Designing a minibinder for a DUF2480 family protein

The target, a DUF2480 family protein from Bacteroidota, has this sequence: MESIPNKIANSGLITIDLEDYYINGERMQLDIAPWLFEGIILKEKDFRQHVKDHNWSQYQDAYVSVHCSEDAIIPQWAYMLLSSALAPHANRVIYGNAEVLETVLMEEALQKADLSEYHDKRIILKGCGHLPIPPQAYMKMVSLLQPLAKSIMFGEACSTVPIYKKK

The starting binder, a 78-residue helical minibinder, has this one: NRERRKAALAEAAPRFFRKLGFDAEADKEQLSRRLEKAVTSKPSRRFLRRLLRLAEKYDDDDDEVSEQLIEALKKLLR

Computed backbone of the complex, before any changes:
Amino acid sequence: MESIPNKIANSGLITIDLEDYYINGERMQLDIAPWLFEGIILKEKDFRQHVKDHNWSQYQDAYVSVHCSEDAIIPQWAYMLLSSALAPHANRVIYGNAEVLETVLMEEALQKADLSEYHDKRIILKGCGHLPIPPQAYMKMVSLLQPLAKSIMFGEACSTVPIYKKK
Amino acid sequence: NRERRKAALAEAAPRFFRKLGFDAEADKEQLSRRLEKAVTSKPSRRFLRRLLRLAEKYDDDDDEVSEQLIEALKKLLR
Repeated sequence: MESIPNKIANSGLITIDLEDYYINGERMQLDIAPWLFEGIILKEKDFRQHVKDHNWSQYQDAYVSVHCSEDAIIPQWAYMLLSSALAPHANRVIYGNAEVLETVLMEEALQKADLSEYHDKRIILKGCGHLPIPPQAYMKMVSLLQPLAKSIMFGEACSTVPIYKKK
Repeated sequence: NRERRKAALAEAAPRFFRKLGFDAEADKEQLSRRLEKAVTSKPSRRFLRRLLRLAEKYDDDDDEVSEQLIEALKKLLR
């Protein structure tokens, strides 16, 4: 199979795909709204009984986000109890919804990345994919690359949006 | 007036929840914070309506605690 001639093959141009930094693994949500007294307020005795009775092993090796879908004030100690119960099982526990979980996971993955190979390179940060890459990941990558790169563009080689150019 | 209605709720609701077994120190703190939020300058009408339904669920003819809360809530929701 022959490759199509490609203008991005000139030296110094590199494409980065944020999907390469995506942490694979099971995502799970823990919503404590069903544990509220009459659906409206947290009662400590009832909540501690729910924590005691809950099957925590279902979260083994999962990436877990914890929240309350009801409009109730949840005290911090309640979330601390959930974090403690999840700690022996989950790979990661965060407060929030699924979007927050993806944001945190991607932030952590990019913070650990070695980007030194992109020094003085012209970067295309690839758009379009099928994984749920949050907007924060794009913003974080610009923040990390701007001190290193010659330029940053978004999109595809033949259709780019300029973002940054070193002066 | 609005301030008298808020004060009536702040008196009635703790009595009602103590009847329902909210007697731990953490429960009292939780209730106090929730009630304060519910009656601030932009009261939560959704919470007040849900609380009214709860008070009616636990009401009986001789239960002055539940009736006190029902009355306070109806005035705030007017």

The site on the target consists mostly of loops, running from Phe37 to Lys43 and from Glu70 to Pro75, with helical Glu44, Gln76 and Trp77 alongside. It mixes hydrophobic and charged side chains. All structures here are modeled, so every effect on binding is a prediction rather than a measurement. Each round mutates the binder and compares the result with the reference, the best design so far.

What do Ala26Arg and Gln30Ala do to the starting design? Predicted binding is improved, and this becomes the reference. On binder helix 2, Arg26 keeps the contact with target Trp77 and adds a salt bridge to target Glu44. Ala30 still rests on target Pro75 but gives up the glutamine's contact with Ile41 and its hydrogen bond to the Ile73 backbone. Binder Phe17 now reaches both of those isoleucines. Either mutation could be responsible for the gain.

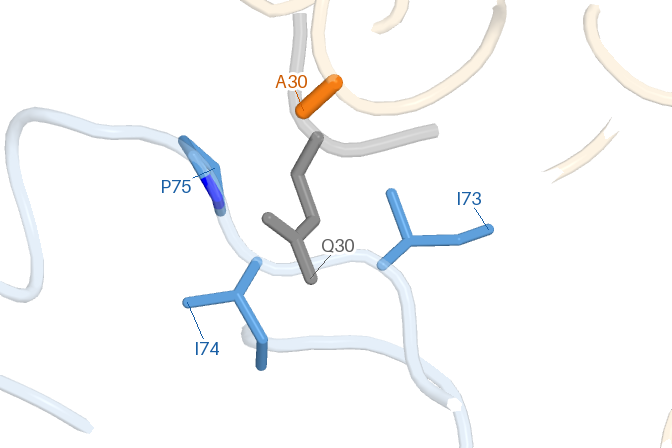
Gln30Ala near target Ile73, Ile74 and Pro75, with the old binder overlaid on the new pose, the old side chain gray, the new one orange and target residues blue. These views use one predicted model apiece and draw its polar contacts as dashes; the description keeps to bonds found in a majority of the models.

How does the binder fare with Arg5Leu and Arg34Gln? It is a far poorer predicted binder, with no reliable placement on the target. Arg5, on helix 1, has no lasting target contact, whereas Arg34, on helix 2, pairs with target Asp71 and lies against Ala72 and Ile73. Losing that salt bridge may matter, but so may an indirect effect of Leu5.

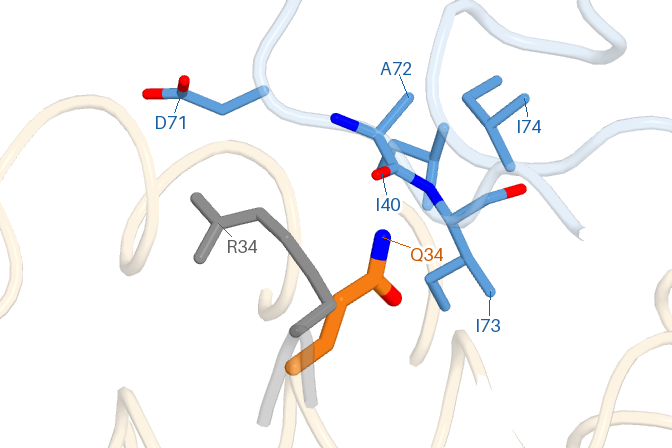
Arg34Gln, overlaid on the earlier pose, with target Ile40 and Asp71 to Ile74.

What about Ala30Lys with Arg46Met? The pair is predicted to be very damaging, and the binding mode becomes uncertain. Arg46, on helix 3, only grazes target Glu70 in the reference. Ala30 sits against target Pro75, where a long, charged lysine may be hard to accommodate.

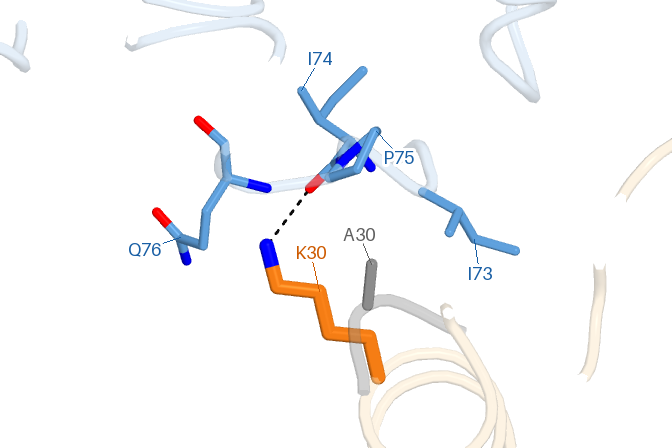
Ala30Lys beside target Ile73 to Gln76.

What happens when Arg34Gln is paired with Arg46Ser? This variant is predicted to bind worse. Gln34 trades the salt bridge for hydrogen bonds to the backbone of target Asp71 and Ile73, while Ser46 makes no lasting contact. The binder shifts, pulling its Phe17 off target Ile41 and Ile73 and bringing its Arg26 near target Arg48, a potentially repulsive pairing.

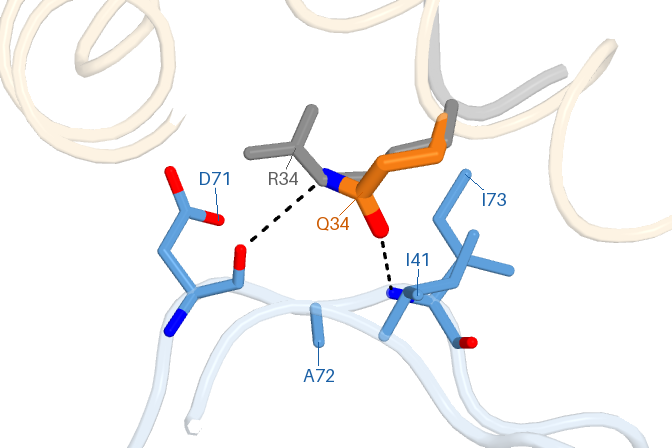
Arg34Gln with target Ile41 and Asp71 to Ile73, the old binder overlaid on the new pose.

And when Arg34Gln is paired with Leu31Ile? The design is predicted to bind more tightly and becomes the reference. Ile31, on helix 2, meets target Ile73 as the leucine did. Gln34 hydrogen-bonds to target Asp71 while lying against Ala72 and Ile73, and binder Arg33 gains a hydrogen bond to the target's Ile74 backbone. A salt bridge from position 34 thus appears unnecessary, and the glutamine's outcome seems to depend on the accompanying mutation.

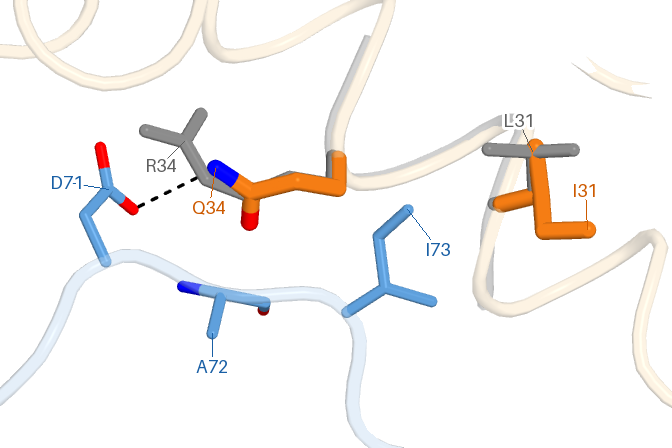
Arg34Gln and Leu31Ile beside target Asp71, Ala72 and Ile73.

What follows from Ser44His and Arg46Gly, both on helix 3? Together they are predicted to be advantageous, and both are carried forward. His44 retains the serine's hydrogen bond to target Asp71 and adds packing against it. Gly46 gives up a salt bridge to target Glu70, but binder Arg50 gains a hydrogen bond to the Asp71 backbone and binder Tyr58 settles against target Phe37. These gains may outweigh the loss.

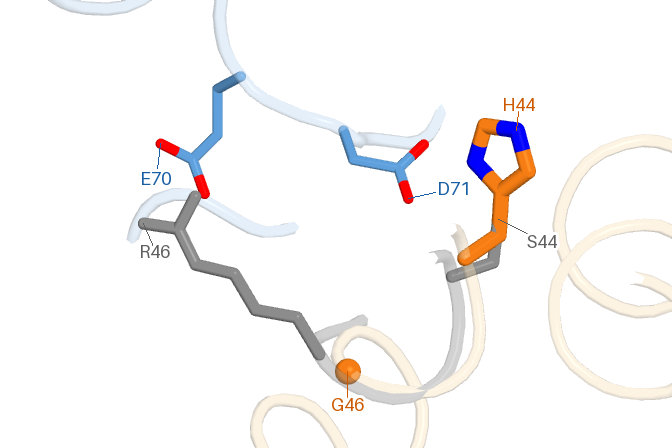
Ser44His and Arg46Gly with target Glu70 and Asp71.

Do Pro14Ile and Val39Met make a difference? Predicted binding is essentially unchanged, so the reference stays. Neither position, on helices 1 and 2 respectively, holds a target contact before or after. Binder Arg33 loses its backbone hydrogen bond to target Ile74 at no apparent cost.

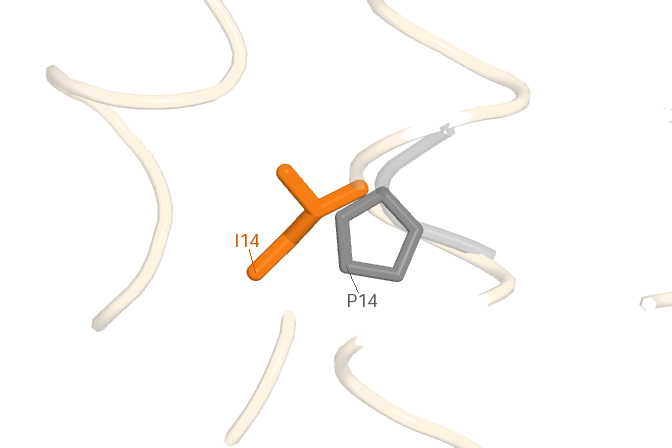
Pro14Ile, with no target residue near enough to draw.

How do Phe22Arg and Ala30Phe turn out? Predicted binding is sharply reduced, and no dependable bound arrangement emerges. Phe22, in a binder loop, covers target Phe37, Ile41 and Lys43. Arginine would bring positive charge to a largely hydrophobic patch beside a lysine, while a ring at position 30 could crowd target Pro75. Either might be enough.

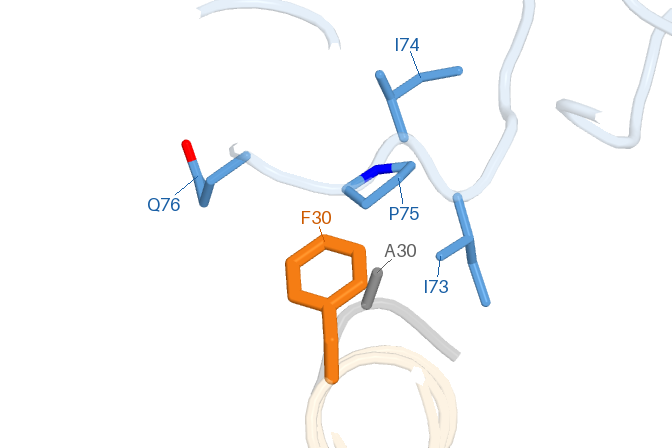
Ala30Phe beside target Ile73 to Gln76.

What is the effect of Asp23Asn and Asp27Leu? They are predicted to be tolerated, without displacing the reference. Loop position 23 stays clear of the target. On helix 2, Leu27 cannot make the aspartate's hydrogen bond to target Trp77, but it keeps the Pro75 contact and adds Ile41, plausibly an even exchange.

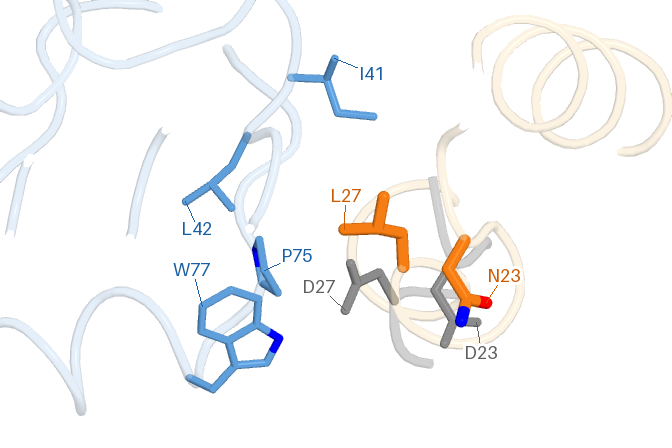
Asp27Leu and Asp23Asn with target Ile41, Leu42, Pro75 and Trp77.

Do Arg2Ser and Ala24Thr matter? The variant is predicted to bind about as well, and the reference is kept. Neither position 2 on helix 1 nor position 24 in the loop engages the target with either side chain.

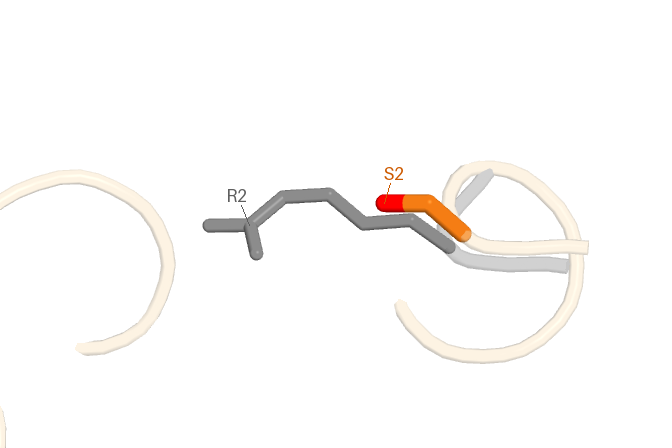
Arg2Ser, with no target residue within drawing range.

What comes of Ala30Glu and His44Ser? This design is predicted to bind much more weakly. Glu30 still touches target Pro75, but binder Asp27 loses Pro75 and Trp77 and ends up near the like-charged target Glu44. Ser44 only brushes target Asp71. Since serine served in earlier references, the glutamate is the likelier cause.

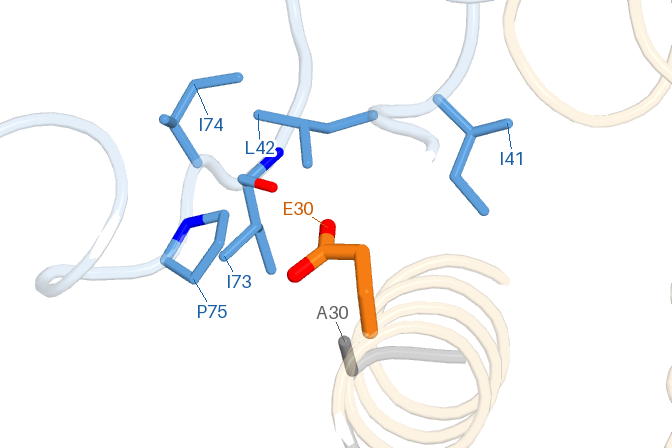
Ala30Glu with target Ile41, Leu42 and Ile73 to Pro75, the old binder overlaid on the new pose.

Where do Phe17Leu and Arg50Ala lead? They give a much poorer predicted binder. On helix 1, Phe17 spans target Ile40, Ile41 and Ile73, while the smaller leucine reaches only Ile41. On helix 3, Ala50 touches target Ile40 but loses the arginine's salt bridge to Glu70 and its hydrogen bonds to the Gly39 and Asp71 backbone. Hydrophobic and polar contacts go together, so their shares are unclear.

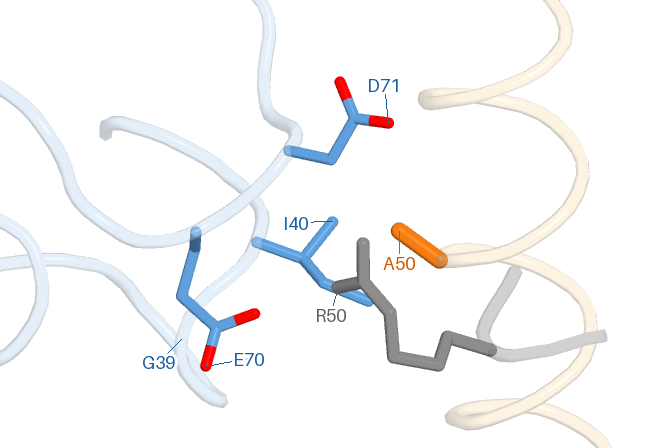
Arg50Ala with target Gly39, Ile40, Glu70 and Asp71.

How about Leu54Ile and Lys57Leu, further along helix 3? Predicted binding is greatly reduced. Ile54 keeps target Glu38 and Ile40 but loses Phe37, perhaps because it branches closer to the backbone. Leu57 scarcely reaches target Glu38, with which the lysine forms a salt bridge.

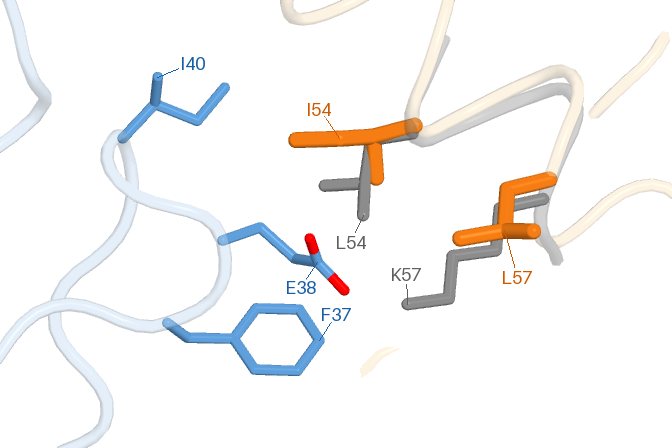
Leu54Ile and Lys57Leu with target Phe37, Glu38 and Ile40.

What does Ala30Glu do alongside Gln34Arg? The combination is predicted to bind far worse. Arg34 restores the salt bridge to target Asp71, and Glu30 stays on target Pro75, so their contacts do not explain the drop. Both variants with Glu30 fare badly, suggesting that its size or charge is unwelcome beside the proline.

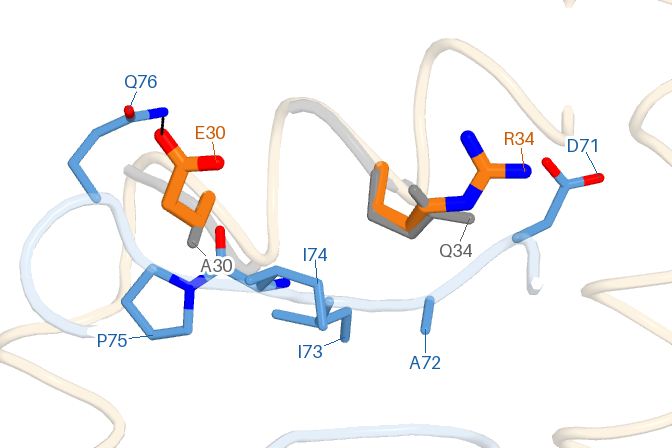
Gln34Arg and Ala30Glu along target Asp71 to Gln76.

What if Asp27Leu comes with Ala72Leu? This is predicted to be highly damaging, leaving no trustworthy docked position. Leu27 removes the hydrogen bond to target Trp77, but was tolerated earlier. That points toward binder position 72 on helix 4, where alanine has no lasting target contact and a larger residue might disturb the binder's own packing.

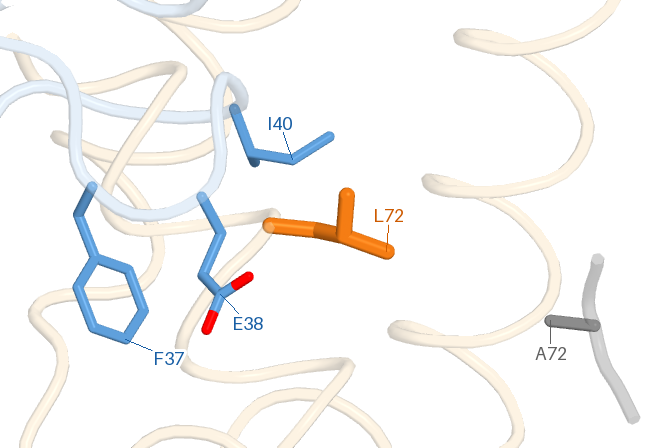
Binder Ala72Leu, overlaid on the earlier pose, with target Phe37, Glu38 and Ile40.

How does the design respond to Glu29Gln and Arg50Asn? Predicted binding is about unchanged, and the reference stands. Position 29, on helix 2, remains out of contact. Asn50 loses the arginine's polar links and only skims target Ile40, while binder Phe47 gains target Asp71 and Ala72. Arg50 therefore looks replaceable, which casts more suspicion on the earlier Phe17Leu, although alanine and asparagine need not behave alike.

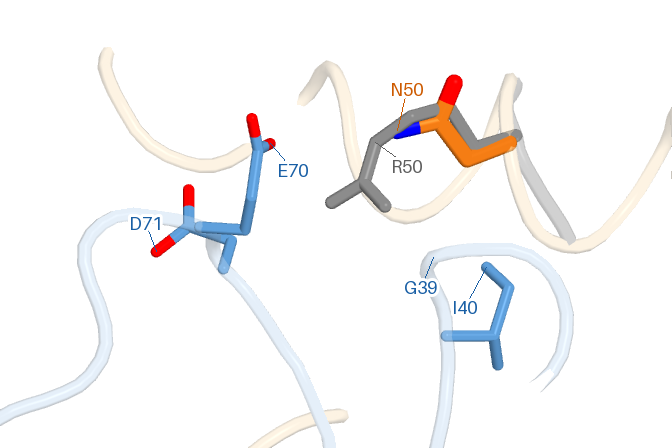
Arg50Asn with target Gly39, Ile40, Glu70 and Asp71.

What do Lys37Gln and His44Arg bring? The variant is predicted to bind more weakly. On helix 2, Gln37 loses the lysine's salt bridge to target Asp71. Arg44 supplies a new one, but without the histidine's packing. Moving the positive charge apparently does not preserve the fit.

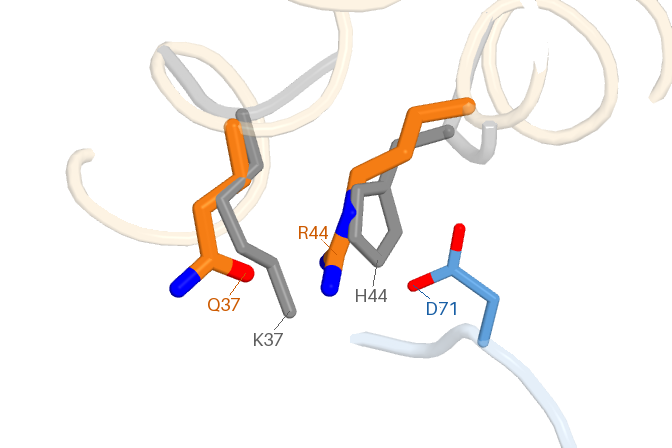
His44Arg and Lys37Gln with target Asp71.

The best design overall carries Ala26Arg, Gln30Ala, Leu31Ile, Arg34Gln, Ser44His and Arg46Gly. It is predicted to bind far better than the start, with a confidently modeled interface.

Its sequence is: NRERRKAALAEAAPRFFRKLGFDAERDKEAISRQLEKAVTSKPHRGFLRRLLRLAEKYDDDDDEVSEQLIEALKKLLR

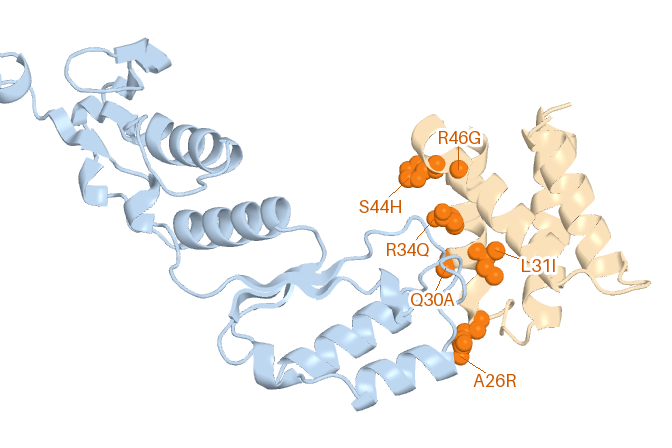
The final complex, with the target pale blue, the binder pale orange and side chains that differ from the start as orange spheres.

What does this target want from a binder? The predictions favor hydrophobic cover for its Phe37, Ile40, Ile41 and Ile73, supplied by aromatic binder residues at 17, 22, 47 and 58, plus Ile31 and Leu54. They favor a small alanine at binder position 30, against target Pro75. Around this core, they favor binder Arg26 opposite target Glu44, Lys57 opposite Glu38, and Gln34, Lys37 and His44 around Asp71. Binder positions 27 and 50 allow some variation, and arginine at 46 appears dispensable.

Because the mutations come in pairs, individual effects remain inferences. With that caveat, the predictions argue against bulky or charged residues at binder position 30, a smaller side chain at 17, charge at 22, loss of the lysines at 37 and 57, and added bulk at 72.